# Shaping a nanobody against a viral Holliday junction resolvase

A lone tyrosine supplies the only aromatic ring in this site on a viral Holliday junction resolvase, a surface built largely from β-strands.

Target sequence: MIKASISISVRGVPPASKGSYRAVWGCGRSGGRVTRLIPMDAKERPWRQLIASTIRYRGTKPLIGRDCRVMMDEVYYLRRPSSVSYEQRQEPTVKPDIDKLQRALHDALTDSRLIADDSIITTVKATKMYVDSMDDTGVEAVITWESNK

Starting nanobody sequence: QVQLQESGGGLVQAGGSLTLSCAVSGLSVSRLRHGWFRQAPGKEREFVAAIIGRAGIAYYTDSVKGRFTISRDNAKNTVFLQMNSLKPEDTAVYYCAAAKPNIVLFIEKAESYDYWGQGTQVTVSS

The two are predicted to dock like this:
């Protein structure tokens, strides 16, 4: 049995329930090719598409095949509103809903062909939390899989 | 320029404990993905543990799970590996590694890491 893990880290603004955010994409630090994304006036870039394009998997087959089981540890970083102090609200008990954030991530994993299909994900821990800077918003995930081979 | 310096290695008897430190300069540990690898004499370098991202998600190879703990101190910009219940097979040179942000990281693969320390020797006597 082969056990393996990857992590992904995508900067950007996870969408609200209506998805009408202006994106300020993973900026500020040298992280490969994604230091600043398309200006908002050019085109809105869906969060799902950003995640998939950042992964950049190029294999002809999914990296994680249908004969695997997948465990996920996902953390969604949302910007704390300037009007909300830590004492007022420690964690984002507001929209966006965590299941919507997960849907976007899991769909992007399939789009990018990192995972063959969402159905092989058997365990998920998902957390959403505040960060104080737009430079720190996004998603991080550790994806662990075991092959039946 | 990112630099990593390991410390805390040494000689210890089986069942003992050691804490390895990895001082990081040039980038914040809270934004990087860090790992510990080890290389025993005559063997290839192998993955030990990783701590991932701002939330500090920890991941371990099966042979050290429950005995080793990876952690970090953001104020000191330092990553730690607490090693408990040490066994002679834990004897190796231990290397600290880091990967640039915004990268898909194959956590167990050394080639996924961009920065490396010089290593610190850990010797566990029976």

All structures and binding effects here are computed, not measured, and may be mistaken. Numbering runs sequentially along each chain rather than following an antibody scheme. Mutations are always in the nanobody, and each design is compared with the parent sequence, the best so far.

## Design 1: A55Y and N102F

In CDR2, Ala55 rests on target Val75 and hydrogen-bonds through the backbone to target Tyr77. In CDR3, Asn102 only grazes the target. Predicted binding is essentially unchanged, and the parent stays. Tyr55 extends to target Thr127 and Met129, while Phe102 remains peripheral, so extra contact does not guarantee a gain.

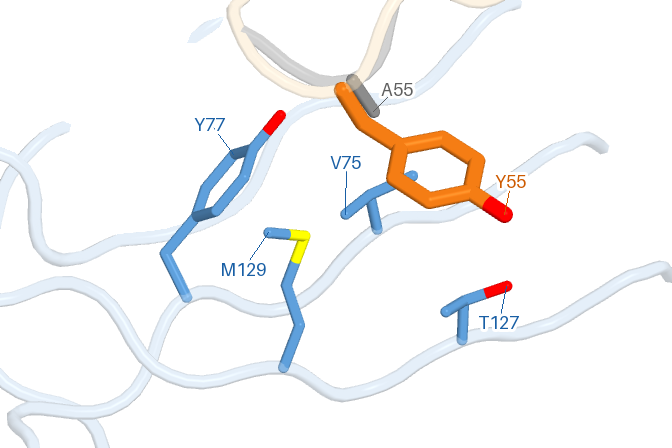
A55Y is shown with target Val75, Tyr77, Thr127 and Met129, with the old side chain gray, the new one orange and target residues blue. In every panel, a dashed line is a polar contact in that particular model; a bond that most other predictions lack is treated as absent in the text.

## Design 2: R54E and F106Y

Arg54 in CDR2 lies against target Tyr77 and forms a salt bridge with target Asp136. Phe106 in CDR3 contacts target Ile6 and Leu63. The pair is predicted to diminish binding and is dropped. Glu54 loses the bridge and brings negative charge to an acidic region. Tyr106 keeps its contacts, though its hydroxyl may suit these nonpolar neighbors poorly.

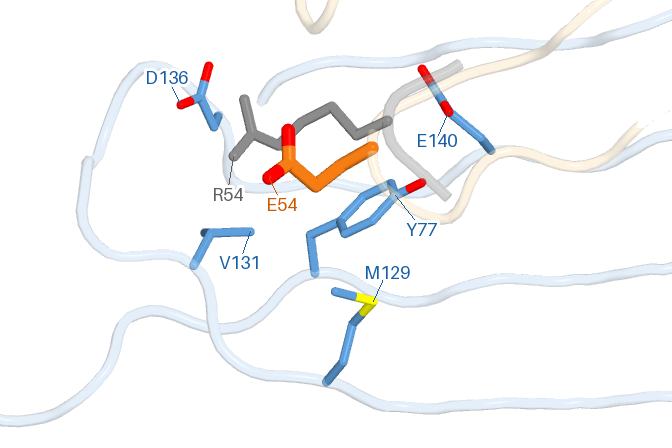
R54E is shown with target Tyr77, Asp136 and Glu140.

## Design 3: G53K and V104F

Gly53 in CDR2 skims target Tyr77 and Glu140, and Val104 in CDR3 nestles against target Ile8 and Ile55. This design comes out behind in the prediction. Lys53 gains a salt bridge to target Asp73, but nanobody Arg31 loses its bridge to target Asp136, and Phe104 loses target Ile55. Added bulk may displace the loops.

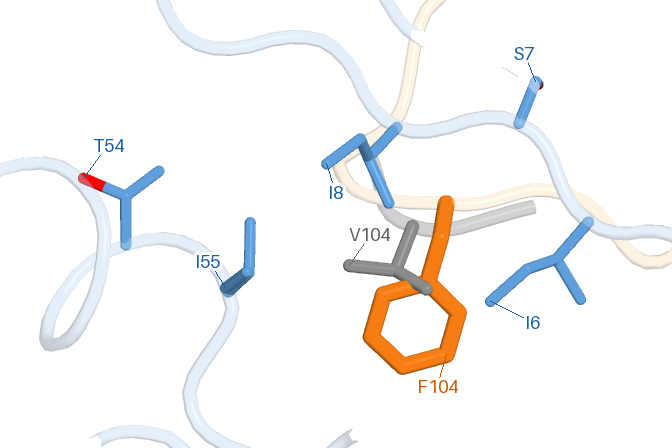
V104F is shown with target Ile6, Ile8 and Ile55.

## Design 4: G26L and G53Y

Gly26 in CDR1 has no lasting target contact, and Gly53 has only a faint one. Predicted binding is weaker, so the parent stands. Leu26 also stays clear. Tyr53 lies across target Val75 and Glu140 to Val142, but the nanobody's Arg54 loses its salt bridge and its Ile57 loses target Val142. As with lysine, filling position 53 seems to disturb its neighbors.

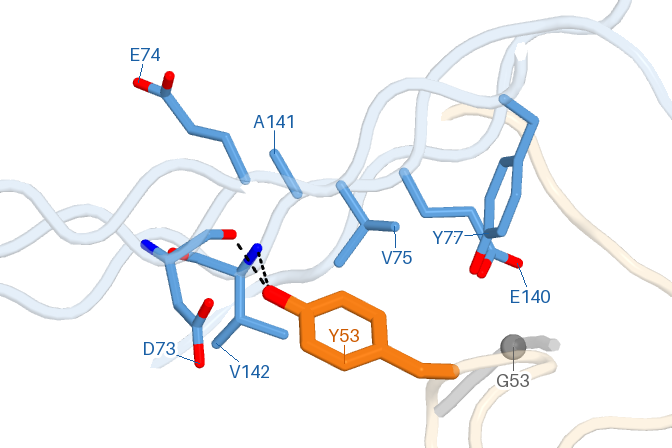
G53Y is shown with target Asp73, Val75, Glu140 and Val142.

## Design 5: I52K and E108H

Ile52 in CDR2 sits against target Ser7 and Val142. Glu108 in CDR3 touches target Ala4 and hydrogen-bonds to the backbone of target Ser5. These mutations are expected to reduce affinity sharply and are discarded. The complex cannot be modelled reliably, so contacts offer no explanation, although burying a lysine could be costly.

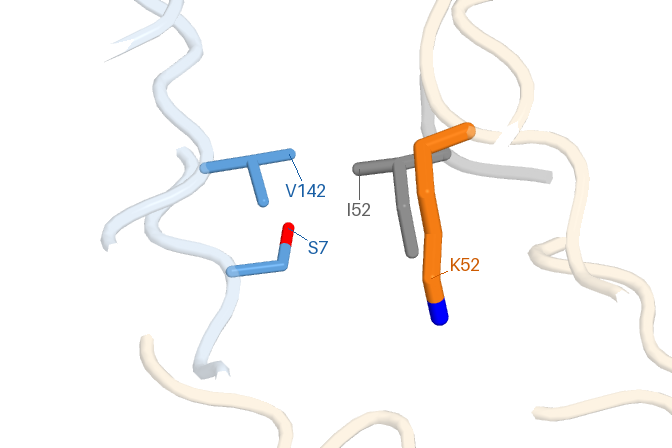
I52K is shown with target Ser7 and Val142.

## Design 6: I52T and I103G

Ile52 starts from the same contacts, while Ile103 in CDR3 merely brushes target Ser7 to Ser9. The pair is predicted to boost binding and becomes the parent sequence. Thr52 stays against target Ser7. Gly103 forms a backbone-to-backbone hydrogen bond with target Ser9, and nanobody Pro101 gains a backbone bond there too. Removing a side chain plausibly lets CDR3 extend its pairing with the target strand, though Thr52 may contribute.

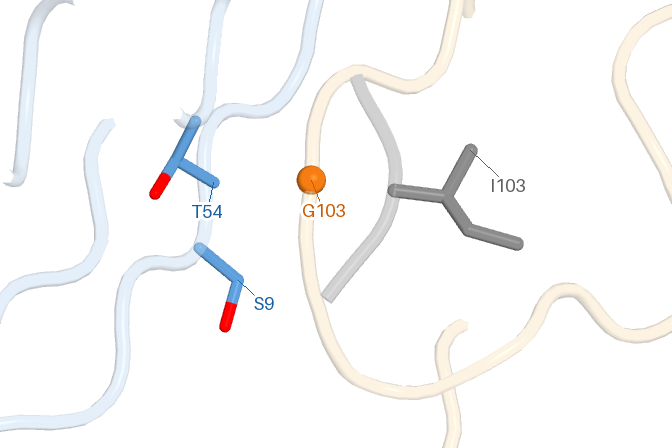
I103G is shown with target Ser9 and Thr54.

## Design 7: R54H and L105I

Arg54 bridges to target Asp136, and Leu105 in CDR3 pairs with the backbone of target Ser7. Predicted binding is stronger, and both mutations are carried forward. His54 gives up the bridge but lies against target Tyr77 and Val131, with backbone hydrogen bonds to target Tyr77 and Glu140. Ile105 preserves the pairing. The compact ring may fit well, or isoleucine's β-branching may favor a strand shape.

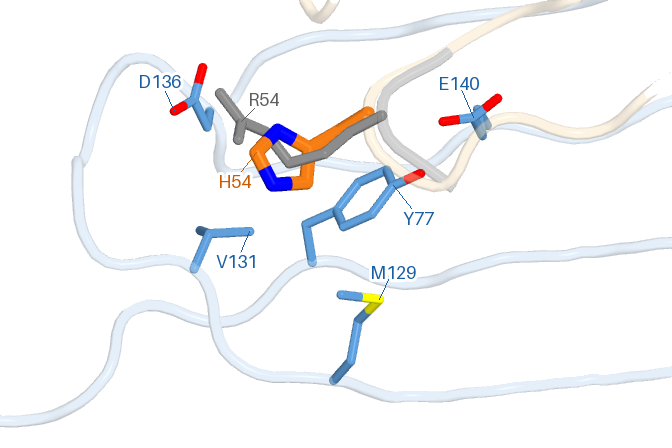
R54H is shown with target Tyr77, Val131, Asp136 and Glu140.

## Design 8: H54R and V104I

His54 contacts target Tyr77 and Val131, while Val104 now touches target Ile6, Ile8 and Ile55. The prediction is about level, and the parent is retained. Arg54 recovers its salt bridge, and Ile104 trades target Ile55 for target Leu114. Both mutations may be tolerated, or their effects may cancel.

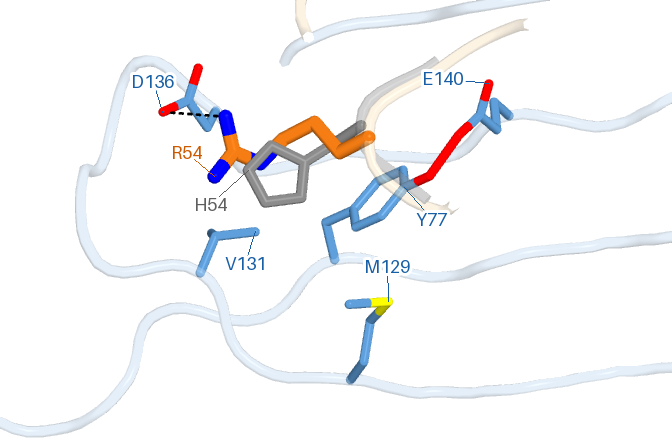
H54R is shown with target Tyr77, Val131 and Asp136.

## Design 9: I57W and N102A

Ile57 in CDR2 leans on target Asp73 and Val142, and Asn102 now hydrogen-bonds to the backbone of target Arg11. The design is predicted to bind much worse and is set aside. Trp57 leaves Val142 for target Glu74 and Val75, and Ala102 loses the hydrogen bond. Either an oversized ring or the missing polar group could be responsible.

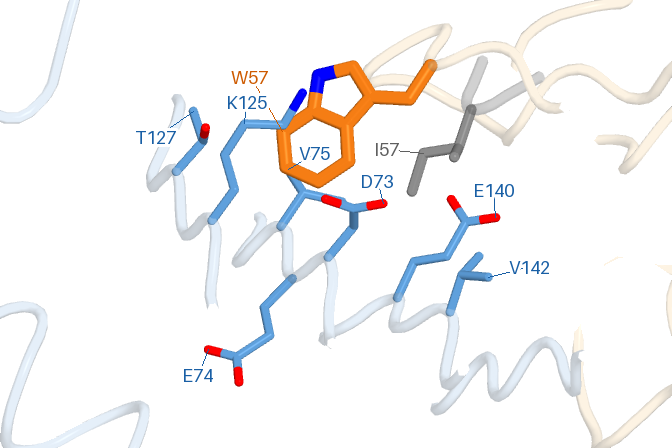
I57W is shown with target Asp73, Glu74, Val75 and Val142.

## Design 10: H54R and P101A

His54 rests on target Tyr77 and Val131. Pro101 in CDR3 touches target Arg11 and makes a backbone bond to target Ser9. The pair comes out behind the parent in the prediction. Arg54 again bridges to target Asp136, while Ala101 keeps the bond but loses target Arg11. Since design 8 accommodates H54R, suspicion falls on losing proline's contact or rigidity.

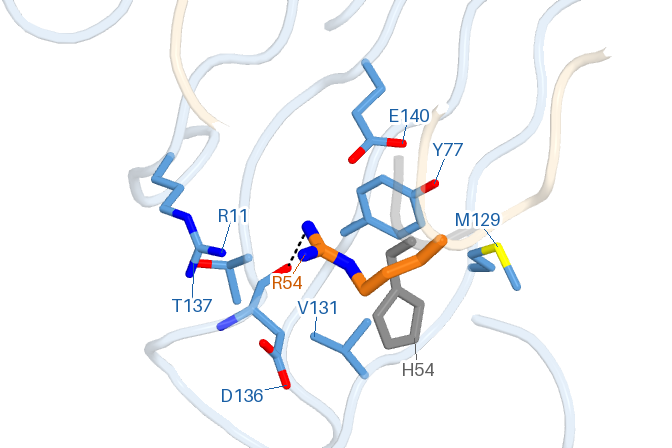
H54R is shown with target Arg11, Tyr77, Val131 and Asp136.

## Design 11: N102L and G103R

Asn102 and Gly103 hydrogen-bond to the backbones of target Arg11 and Ser9, respectively. Predicted binding is far weaker, and neither mutation is kept. Both bonds vanish, leaving Leu102 and Arg103 in glancing contact. A side chain at 103 probably prevents close approach, as the original isoleucine appears to do.

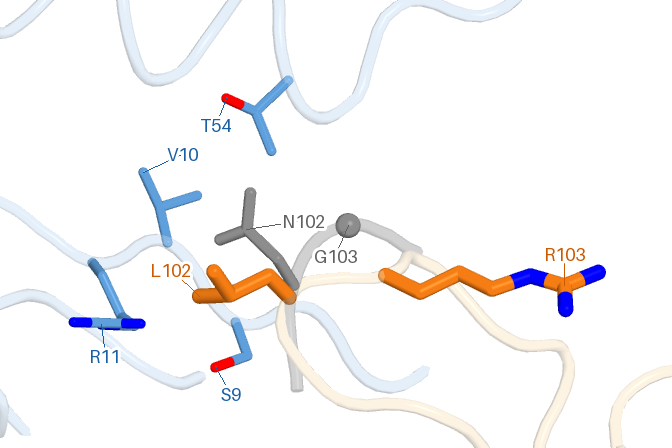
G103R and N102L are shown with target Ser9, Val10, Arg11 and Thr54.

## Design 12: R31I and G103L

Arg31 in CDR1 forms a salt bridge with target Asp136, and Gly103 pairs with target Ser9. The combination is expected to reduce affinity greatly, leaving the parent in place. Ile31 cannot pair with the acid, and Leu103 loses its backbone bond. Nanobody Ser30 and Asn102 gain backbone bonds, apparently without compensating.

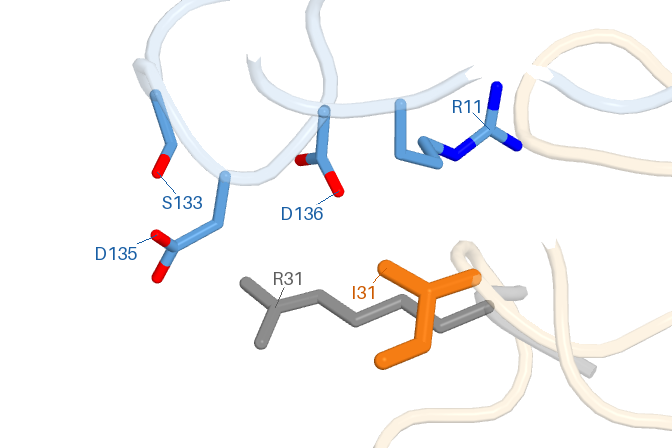
R31I is shown with target Arg11, Asp135 and Asp136.

## Design 13: Y59L and I105V

Tyr59 in CDR2 touches and hydrogen-bonds to target Ser5, and Ile105 lies along target Ser7. This design comes out ahead in the prediction and becomes the parent sequence. Leu59 contacts target Val142, while Val105 keeps the backbone pairing. Nanobody Glu108 regains target Ala4 and the backbone of target Ser5. The smaller side chains may let the loops settle, though their contributions cannot be separated.

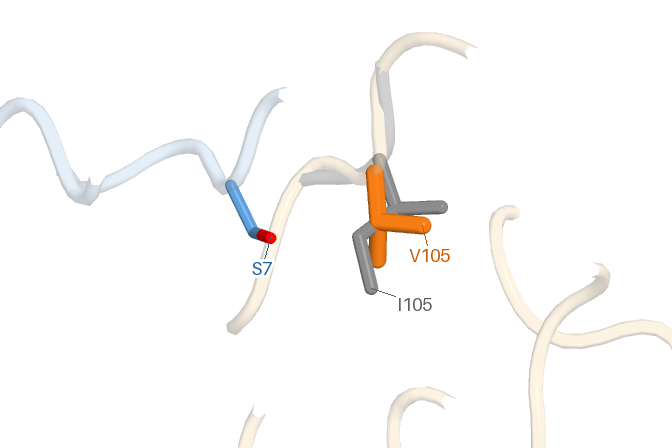
I105V is shown with target Ser7.

## Design 14: F106V and I107E

Phe106 contacts target Ile6 and Leu63. Its neighbor Ile107 covers target Ser5 to Ser7 and pairs with the Ser5 backbone. The mutations are predicted to diminish binding severely and are dropped. Val106 no longer reaches target Leu63. Glu107 abandons the pairing to bond with target Ser7, while nanobody Arg33 and Thr52 lose their bonds to that serine. The carboxylate may be competing with them.

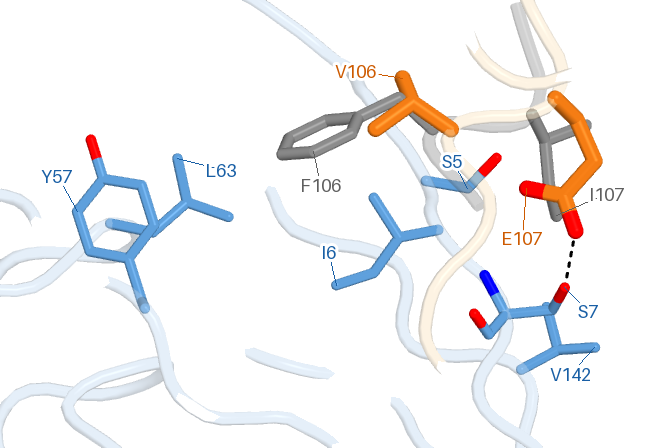
I107E and F106V are shown with target Ser5, Ile6, Ser7 and Leu63.

## Design 15: V104S and F106L

Together, Val104 and Phe106 cover target Ile6, Ile8, Ile55 and Leu63. This variant is predicted to bind far worse, so the parent remains. Ser104 hydrogen-bonds to the backbones of target Thr54 and Ile55 but loses target Ile8, and Leu106 falls short of target Leu63. Polar bonds seem a poor substitute for hydrophobic coverage here.

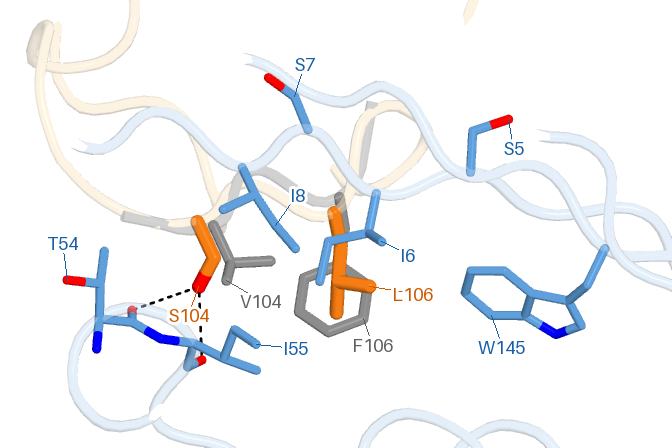
V104S and F106L are shown with target Ile6, Ile8, Thr54 and Ile55.

## Design 16: R33N and P101A

Arg33 in CDR1 hydrogen-bonds to the backbone of target Ser7 and lies against target Ser9, where Pro101 makes its backbone bond. Predicted binding is much weaker, and the pair is rejected. Ala101 keeps its bond. Asn33 bonds to target Ser7 but misses target Ser9, and nanobody Thr52 and His54 each lose a hydrogen bond. Arginine's reach may matter, although P101A also accompanies the decline in design 10.

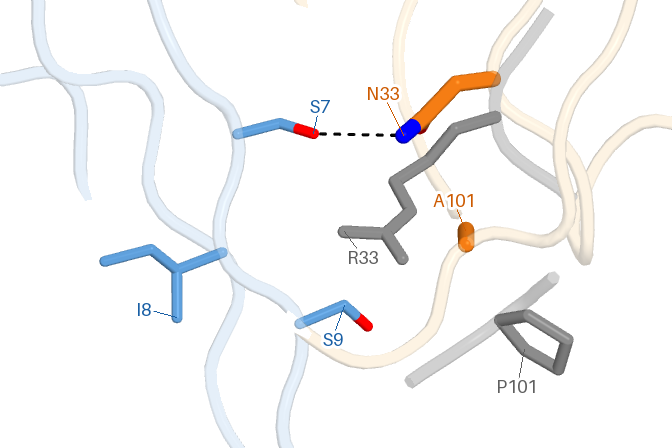
R33N and P101A are shown with target Ser7, Ile8 and Ser9.

## The resulting nanobody

Design 13 is the best overall, carrying I52T, R54H, Y59L, I103G and L105V relative to the start. Its interface is modelled with confidence, and it is predicted to bind far better than the starting nanobody.

Final sequence: QVQLQESGGGLVQAGGSLTLSCAVSGLSVSRLRHGWFRQAPGKEREFVAAITGHAGIALYTDSVKGRFTISRDNAKNTVFLQMNSLKPEDTAVYYCAAAKPNGVVFIEKAESYDYWGQGTQVTVSS

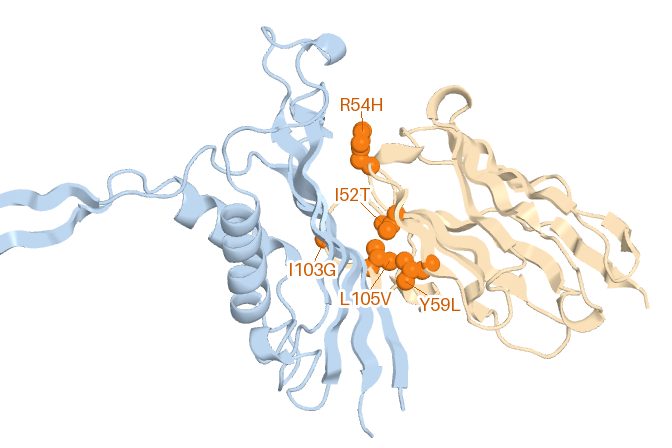
The final complex is shown with the target pale blue, the nanobody pale orange and the side chains that differ from the start as orange spheres.

## What this target wants

The predictions favor a CDR3 that pairs with target Ser5, Ser7 and Ser9 through the backbones of nanobody residues 107, 105 and 103. That arrangement goes with glycine at 103, β-branched hydrophobic residues at 105 and 107, Pro101, Asn102 and Glu108. The target's hydrophobic patch suits valine or isoleucine at 104 and a phenylalanine at 106 that reaches target Leu63.

In CDR1, the predictions favor Arg31 beside target Asp135 and Asp136, and Arg33 along the strand. In CDR2, they favor small Thr52 and Gly53, histidine or possibly arginine at 54 against target Tyr77, and aliphatic residues at 57 and 59 over target Val142.

They disfavor bulk at 53, 57 and 103, charge at 52 and 107, an acid at 54, serine or phenylalanine at 104, and smaller side chains at 33 and 106. Because every design changes two residues, each single-position preference remains an inference.